Client: The target is a type II toxin-antitoxin system PemK/MazF family toxin.

Target sequence: MAEKSPKISPYVPNQQDIIYIDFNPSVGHEIRKRRPALVLSNQGYSRMTHLVVVAPITHAMNNSLRESGFLIRVNNDKIDGFVNPLQFFTYDFQSHHAEFVSVLDTPSFVRAKQTITDILN

Starting binder: SEKRKMLRVMLDQMEKFHAAGIQQGPIGDLKRALIRLFNELRKNPAAREGIRRVKKAKSVAELIQILRDFFRAS

Predicted starting complex, target first:
């Protein structure tokens, strides 16, 4: 039986979500790289603007960043890496193919949010 | 209105990130979001002027100024 495709709203990133998203390269001719990230923006912002503000989750770290103590470990059954709360990107989540993975544990999110709040006042 | 409030949220965020030296995504993504919001307010001439200026903007600093001018005019 052919069912009419439901008009389900696409995923809208929610604050504290861990997502995969396509990051733009730092140089213009390189391809986008799909990486996990922590969603910092609230869902209402994303719904209205189609934007998401994310902090990347990475294993590749330079020595000064790794030694800073600001990185927040993420180790769950789907993602293993570190949130860098000192780096943020704003992307259109549809054109960058945002995909939900999991929700970061609240203590870790509180630490990330506090670091970001300190940077931004 | 709801859309006007979101434009204020975007301005505040863009100003804070810009002042902190934080790179803010591809300018095209920001421009499309602003045009979408301004278009919802298109009965306001300041919003129509905002759309015209956003289409030509090439930097986040310009986008910030466009938003500032919108709020001063409305």
């Amino acid at each position: 039986m052919a069912e009419k495709s439901p008009k389900i709203s696409p995923y809208v990133p929610n604050q504290q979500d861990i997502i995969y998203i396509d990051f733009n390269p730092s140089v213009g001719h390189e391809i986008r790289k799909r990486r996990p990230a922590l969603v910092l923006s609230n869902q209402g912002y994303s719904r209205m603007t189609h934007l998401v503000v994310v902090a990347p989750i990475t294993h590749a770290m330079n020595n000064s960043l790794r030694e800073s103590g600001f990185l927040i470990r993420v180790n769950n059954d789907k993602i293993d890496g570190f949130v860098n709360p000192l780096q943020f990107f704003t992307y259109d989540f549809q054109s960058h193919h945002a995909e939900f993975v999991s929700v970061l544990d609240t203590p870790s999110f509180v630490r990330a949010k506090q670091t970001i709040t300190d940077i931004l006042n | 209105s709801e859309k006007r409030k979101m434009l204020r949220v975007m301005l505040d965020q863009m100003e804070k990130f810009h002042a902190a030296g934080i790179q803010q995504g591809p300018i095209g993504d920001l421009k499309r979001a602003l045009i979408r919001l301004f278009n919802e307010l298109r009965k306001n001439p300041a919003a129509r002027e905002g759309i015209r200026r956003v289409k030509k903007a090439k930097s986040v600093a310009e986008l910030i100024q466009i938003l500032r001018d919108f709020f001063r005019a409305s």

Consultant: The structures and outcomes we discuss all come from computation, so they are plausible but untested predictions.

Client: In the binder's first variant, L37→F replaces a second-helix leucine resting against target M48. Is that favourable for binding?

Consultant: No, it is predicted to be unfavourable. F37 only grazes target T49, and the binder's E2 and K3 leave M48, although contacts form elsewhere. The ring may be too bulky to sit where leucine does.

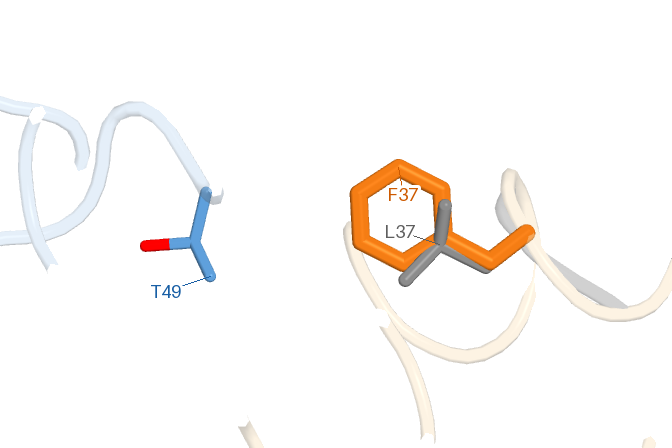
L37→F near target T49, with the old binder overlaid on the new pose; close-ups show old side chains gray, new ones orange and target residues blue. The close-ups each come from a single predicted structure, whose polar contacts are dashed; the description keeps to bonds found in a majority of the models.

Client: E2, early in the first helix, also touches target M48. Predict the effect of E2→M on complex formation.

Consultant: Complex formation is predicted to be disfavoured. Methionine still touches M48, so the contacts don't explain the loss.

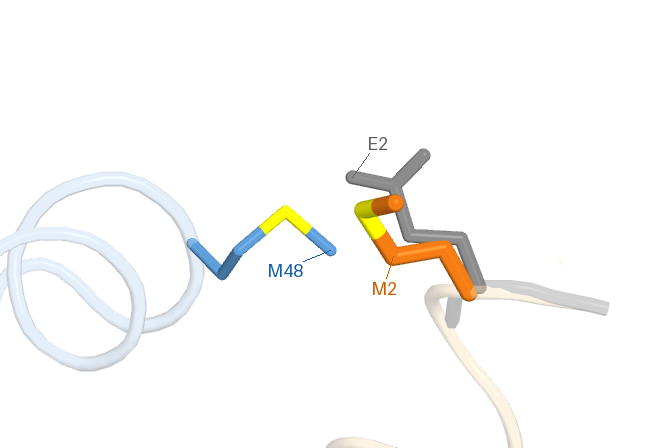
E2→M beside target M48.

Client: Next come I22→V and P26→V in the loop, touching target F88 and Y91 respectively, plus second-helix A33→S, against target T49 and L51. Keep or drop?

Consultant: Keep it; predicted binding improves, making this the working design. V22 retains F88, V26 touches target N24 and Y91, and S33 hydrogen-bonds to T49's backbone while staying against L51. Binder L37 loses M48. The small hydroxyl plausibly helps, but no swap can be credited alone.

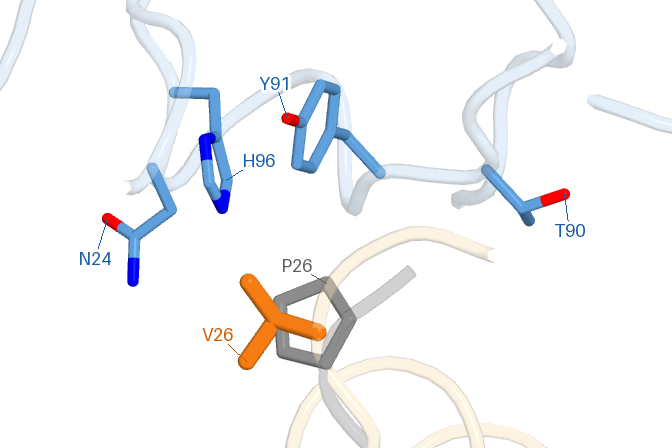
P26→V with target N24, T90, Y91 and H96.

Client: Is combining E2→Q, M10→R and Q24→M favourable? E2 contacts target M48, first-helix M10 contacts target T49, and loop residue Q24 brushes target F88.

Consultant: No, it is predicted to be strongly unfavourable, and the model cannot place the binder reliably. Putting a charge in methionine's packing position could be costly, but any of the swaps might be responsible.

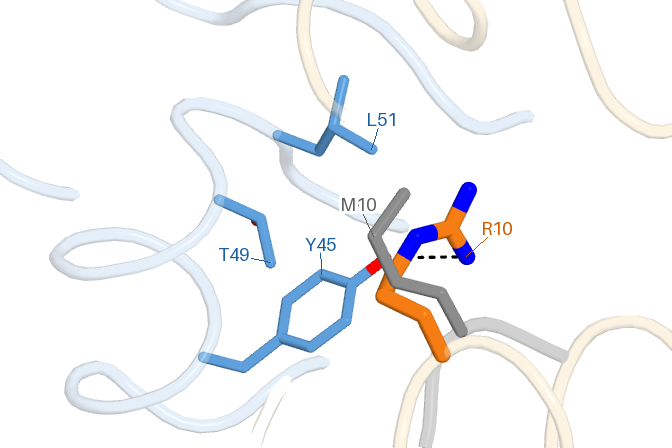
M10→R with target Y45, T49 and L51.

Client: First-helix K3 lies against target M48. What do you predict for K3→A?

Consultant: The complex should be disfavoured. Alanine scarcely reaches M48, and binder E2 loses it too. Lysine's long hydrocarbon stem probably provides packing that a methyl group cannot.

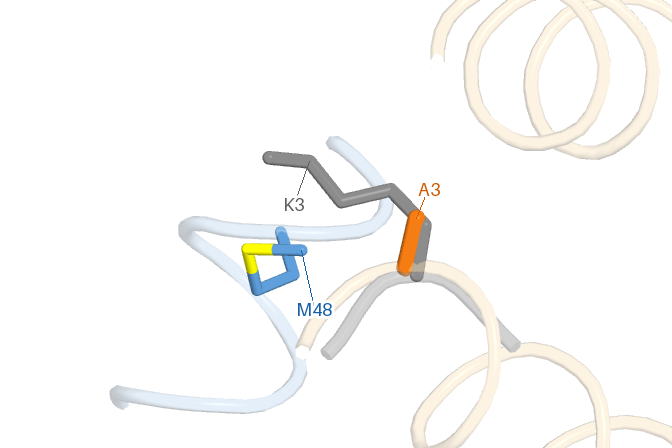
K3→A beside target M48.

Client: Q13, in the first helix, rests against target Y45 and hydrogen-bonds to it. Would you keep Q13→I?

Consultant: Drop it; predicted binding suffers badly. Isoleucine still touches Y45, and binder M10 now does too, but the hydrogen bond is gone. This tyrosine seems to need a polar partner as well as packing.

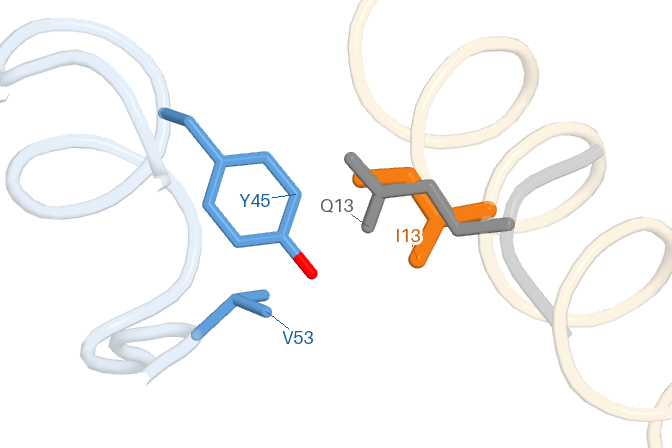
Q13→I with target Y45 and V53.

Client: Is Q23→G with Q24→E and L30→H favourable? Loop residue Q23 skims target S26 and F88, Q24 skims F88, and second-helix L30 meets target T90.

Consultant: No, the prediction is unfavourable. G23's backbone hydrogen-bonds to F88 and T90, H30 stays against T90, and E24 has no lasting contact. Binder L37 regains target M48, while D29 loses target Y91. The new charge or polar ring may outweigh the added bonds, but these effects are entangled.

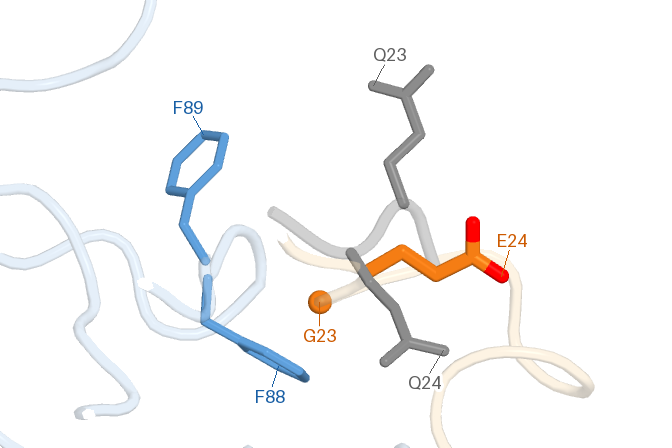
Q23→G and Q24→E near target F88 and F89, with the old binder overlaid on the new pose.

Client: Back to binder E2, against target M48. Predict the outcome of E2→W.

Consultant: Complex formation is predicted to be strongly disfavoured. Tryptophan keeps the M48 contact, so the contacts offer no explanation.

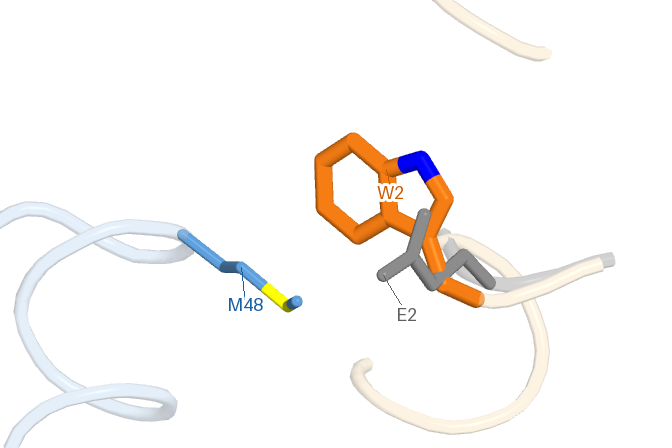
E2→W beside target M48.

Client: Now G25→E, V26→L and S33→V. In the loop, G25 grazes target F89, T90 and Y91, and V26 touches target N24 and Y91. S33 bonds to target T49's backbone and touches L51. Keep or drop?

Consultant: Drop it; expected binding falls sharply. E25 finds no stable partner, L26 trades Y91 for F89, and V33 keeps L51 but loses the hydrogen bond. First-helix contacts also rearrange. Both the missing hydroxyl and a bulkier loop could contribute.

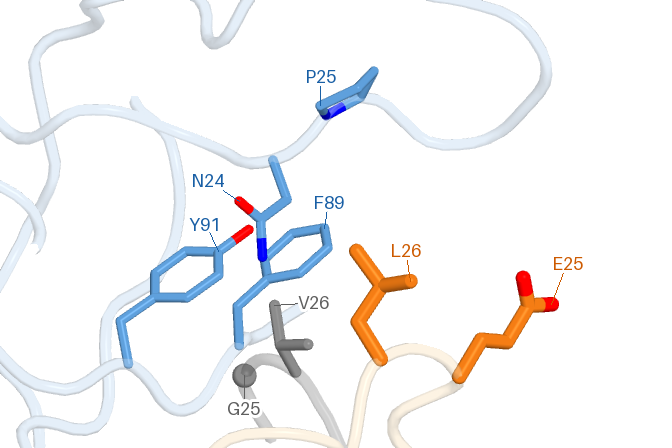
V26→L and G25→E with target N24, P25, F89 and Y91, the old binder overlaid on the new pose.

Client: Is Q23→G favourable alone, given the glutamine's faint contact with target S26 and F88?

Consultant: Yes, it is predicted to be favourable, and it joins the working design. G23 makes backbone hydrogen bonds with target F88 and T90, though binder D29 loses Y91 and L30 loses T90. Glycine probably lets the loop lie along the target's strand. The earlier loss therefore seems to stem from Q24→E, L30→H or both.

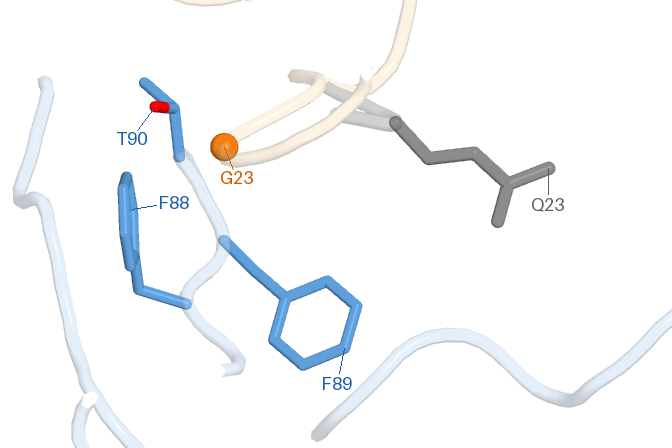
Q23→G with target F88, F89 and T90, the old binder overlaid on the new pose.

Client: What is your prediction for E2→Y, again at the contact with target M48?

Consultant: The complex should be disfavoured. Tyrosine holds M48, and binder V9 gains target Y45. Every replacement tried here removes a negative charge, so the charge may matter, although the contacts don't show how.

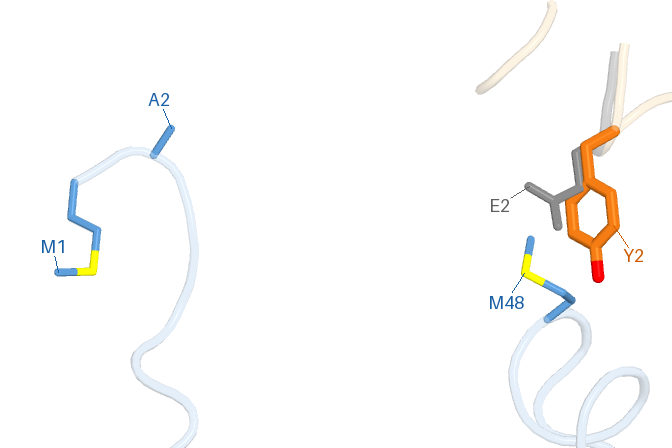
E2→Y with target M1, A2 and M48.

Client: V26→P restores the starting loop residue, where valine now touches target Y91. Would you keep it?

Consultant: Keep it; modelled binding improves, so it enters the working design. Proline touches Y91 too, and may help by stiffening the loop. This suggests the earlier gain came from I22→V, A33→S or both, though the loop has changed since.

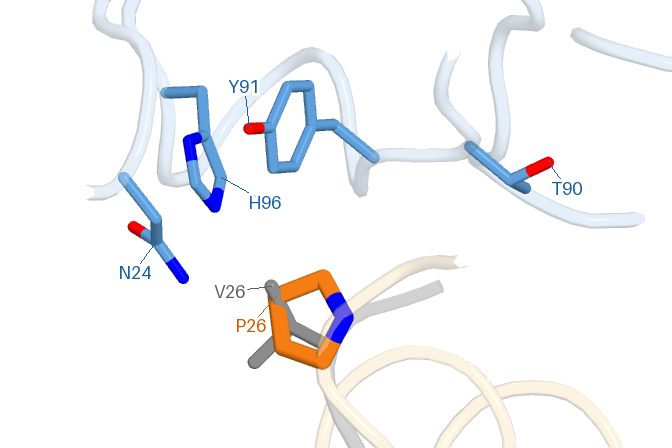
V26→P with target N24, T90, Y91 and H96.

Client: Binder G23 has backbone hydrogen bonds with target F88 and T90. Is G23→F favourable?

Consultant: No, it is expected to be unfavourable. F23 leans on T90 but loses those bonds, while binder Q24 loses its backbone bond to T90 and P26 leaves target Y91. Binder V22 gains a backbone bond to F88, among other contacts, but the added side chain apparently disrupts the loop's alignment.

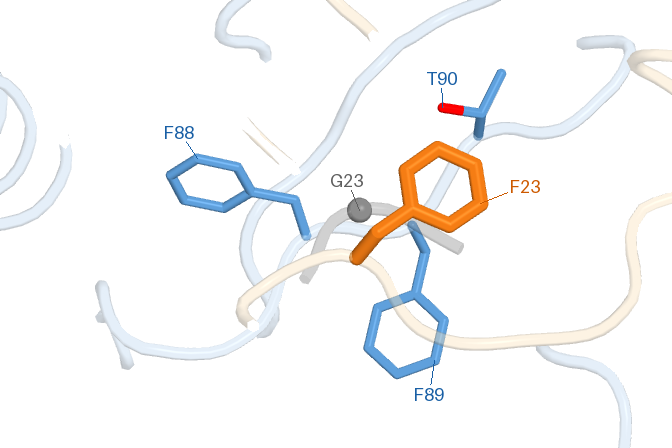
G23→F with target F88, F89 and T90.

Client: Predict the outcome of S33→K, where serine bonds to target T49's backbone and touches L51.

Consultant: Complex formation is predicted to be disfavoured. Lysine keeps both interactions and also presses against T49, but the binder shifts, taking E2 and K3 off target M48. The site probably has room only for a short side chain.

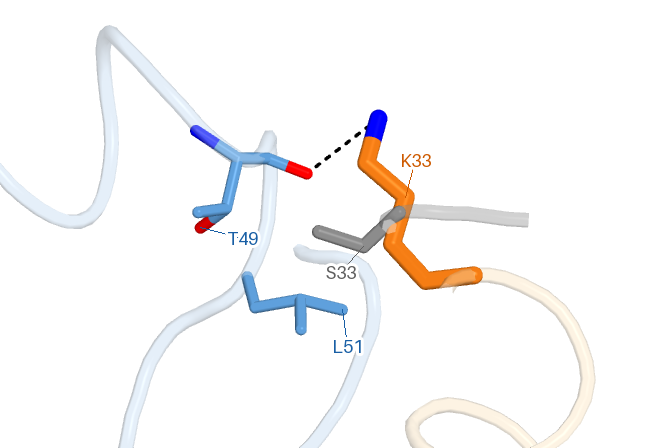
S33→K with target T49 and L51.

Client: Loop residue P26 sits against target Y91. Keep or drop P26→G?

Consultant: Drop it; predicted binding suffers greatly. Glycine loses Y91 and only brushes target F89 and T90, while the first helix's contacts rearrange. Losing both proline's packing surface and its rigidity is the likely cause.

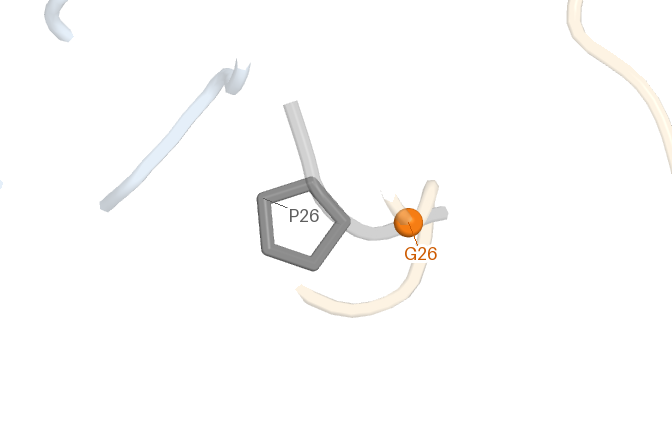
P26→G, with the old binder overlaid on the new pose and no target residue near enough to draw.

Client: Is M10→L with F17→V and R36→Q favourable? M10 touches target T49, and first-helix F17 contacts target V53, F88 and L120. Second-helix R36 rests on target H50 and hydrogen-bonds to it and to T49's backbone.

Consultant: No, it is predicted to be very unfavourable, and the binder shifts. L10 touches target Y45 and T49, V17 retains only F88, and Q36 makes no dependable contact. The shorter side chains at 17 and 36 probably cannot reach their partners, though neither swap is isolated.

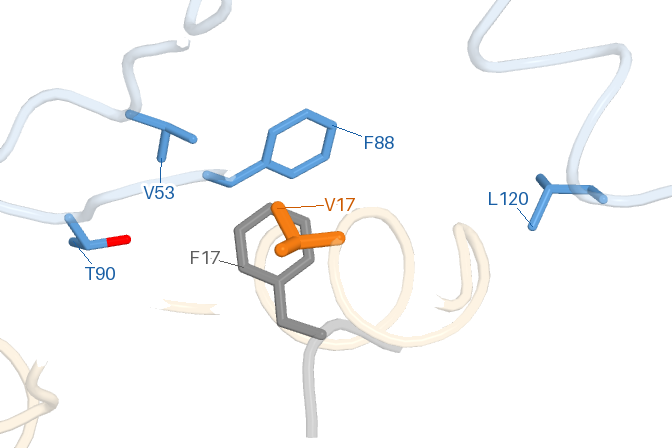
F17→V with target V53, F88, T90 and L120.

Client: Predict the effect of G23→H, at the backbone bonds with target F88 and T90.

Consultant: The complex is predicted to be disfavoured. Histidine loses those bonds and just skims target F88 and F89, although binder L30 regains T90. Like glutamine and phenylalanine, it seems to hinder close backbone pairing.

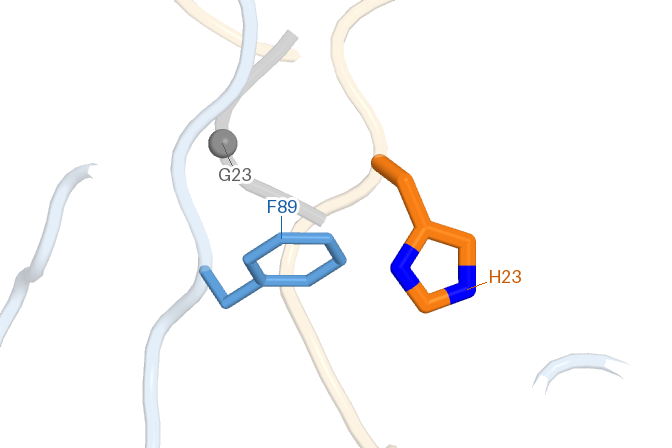
G23→H beside target F89.

Client: Which design is best overall?

Consultant: The working design, carrying I22→V, Q23→G and A33→S. It is predicted to bind far better than the start, and its interface is modelled with confidence.

Final binder: SEKRKMLRVMLDQMEKFHAAGVGQGPIGDLKRSLIRLFNELRKNPAAREGIRRVKKAKSVAELIQILRDFFRAS

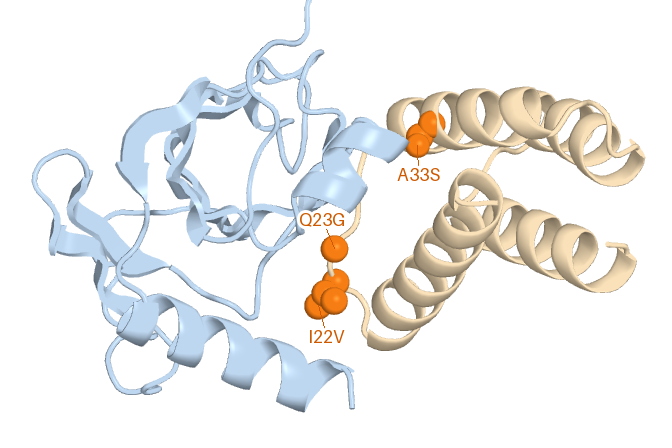
The whole final complex, target pale blue and binder pale orange, with side chains that differ from the start as orange spheres.

Client: What does this target want from a binder?

Consultant: Along the target helix bearing Y45, M48 and T49, the predictions favour glutamate at binder position 2, a long side chain at 3, leucine at 37 and a hydrogen-bonding glutamine at 13. Binder M6 and M10 add nonpolar packing there.

In the loop, they favour glycine at 23, allowing backbone pairing with target F88 and T90, and rigid proline at 26 against target Y91. Binder V22 rests against F88.

Elsewhere, the favoured design has large, hydrophobic F17 against target V53, F88 and L120, small, polar S33 bonding to T49's backbone, and long R36 reaching H50. Support for F17 and R36 comes only from combined swaps. Binder D29 bonds to target H96 and the backbone of D92, but is never varied.

The predictions argue against hydrophobic replacements at 2 or 13, added bulk at 23, 33 or 37, and trimming 3 to alanine or 26 to glycine.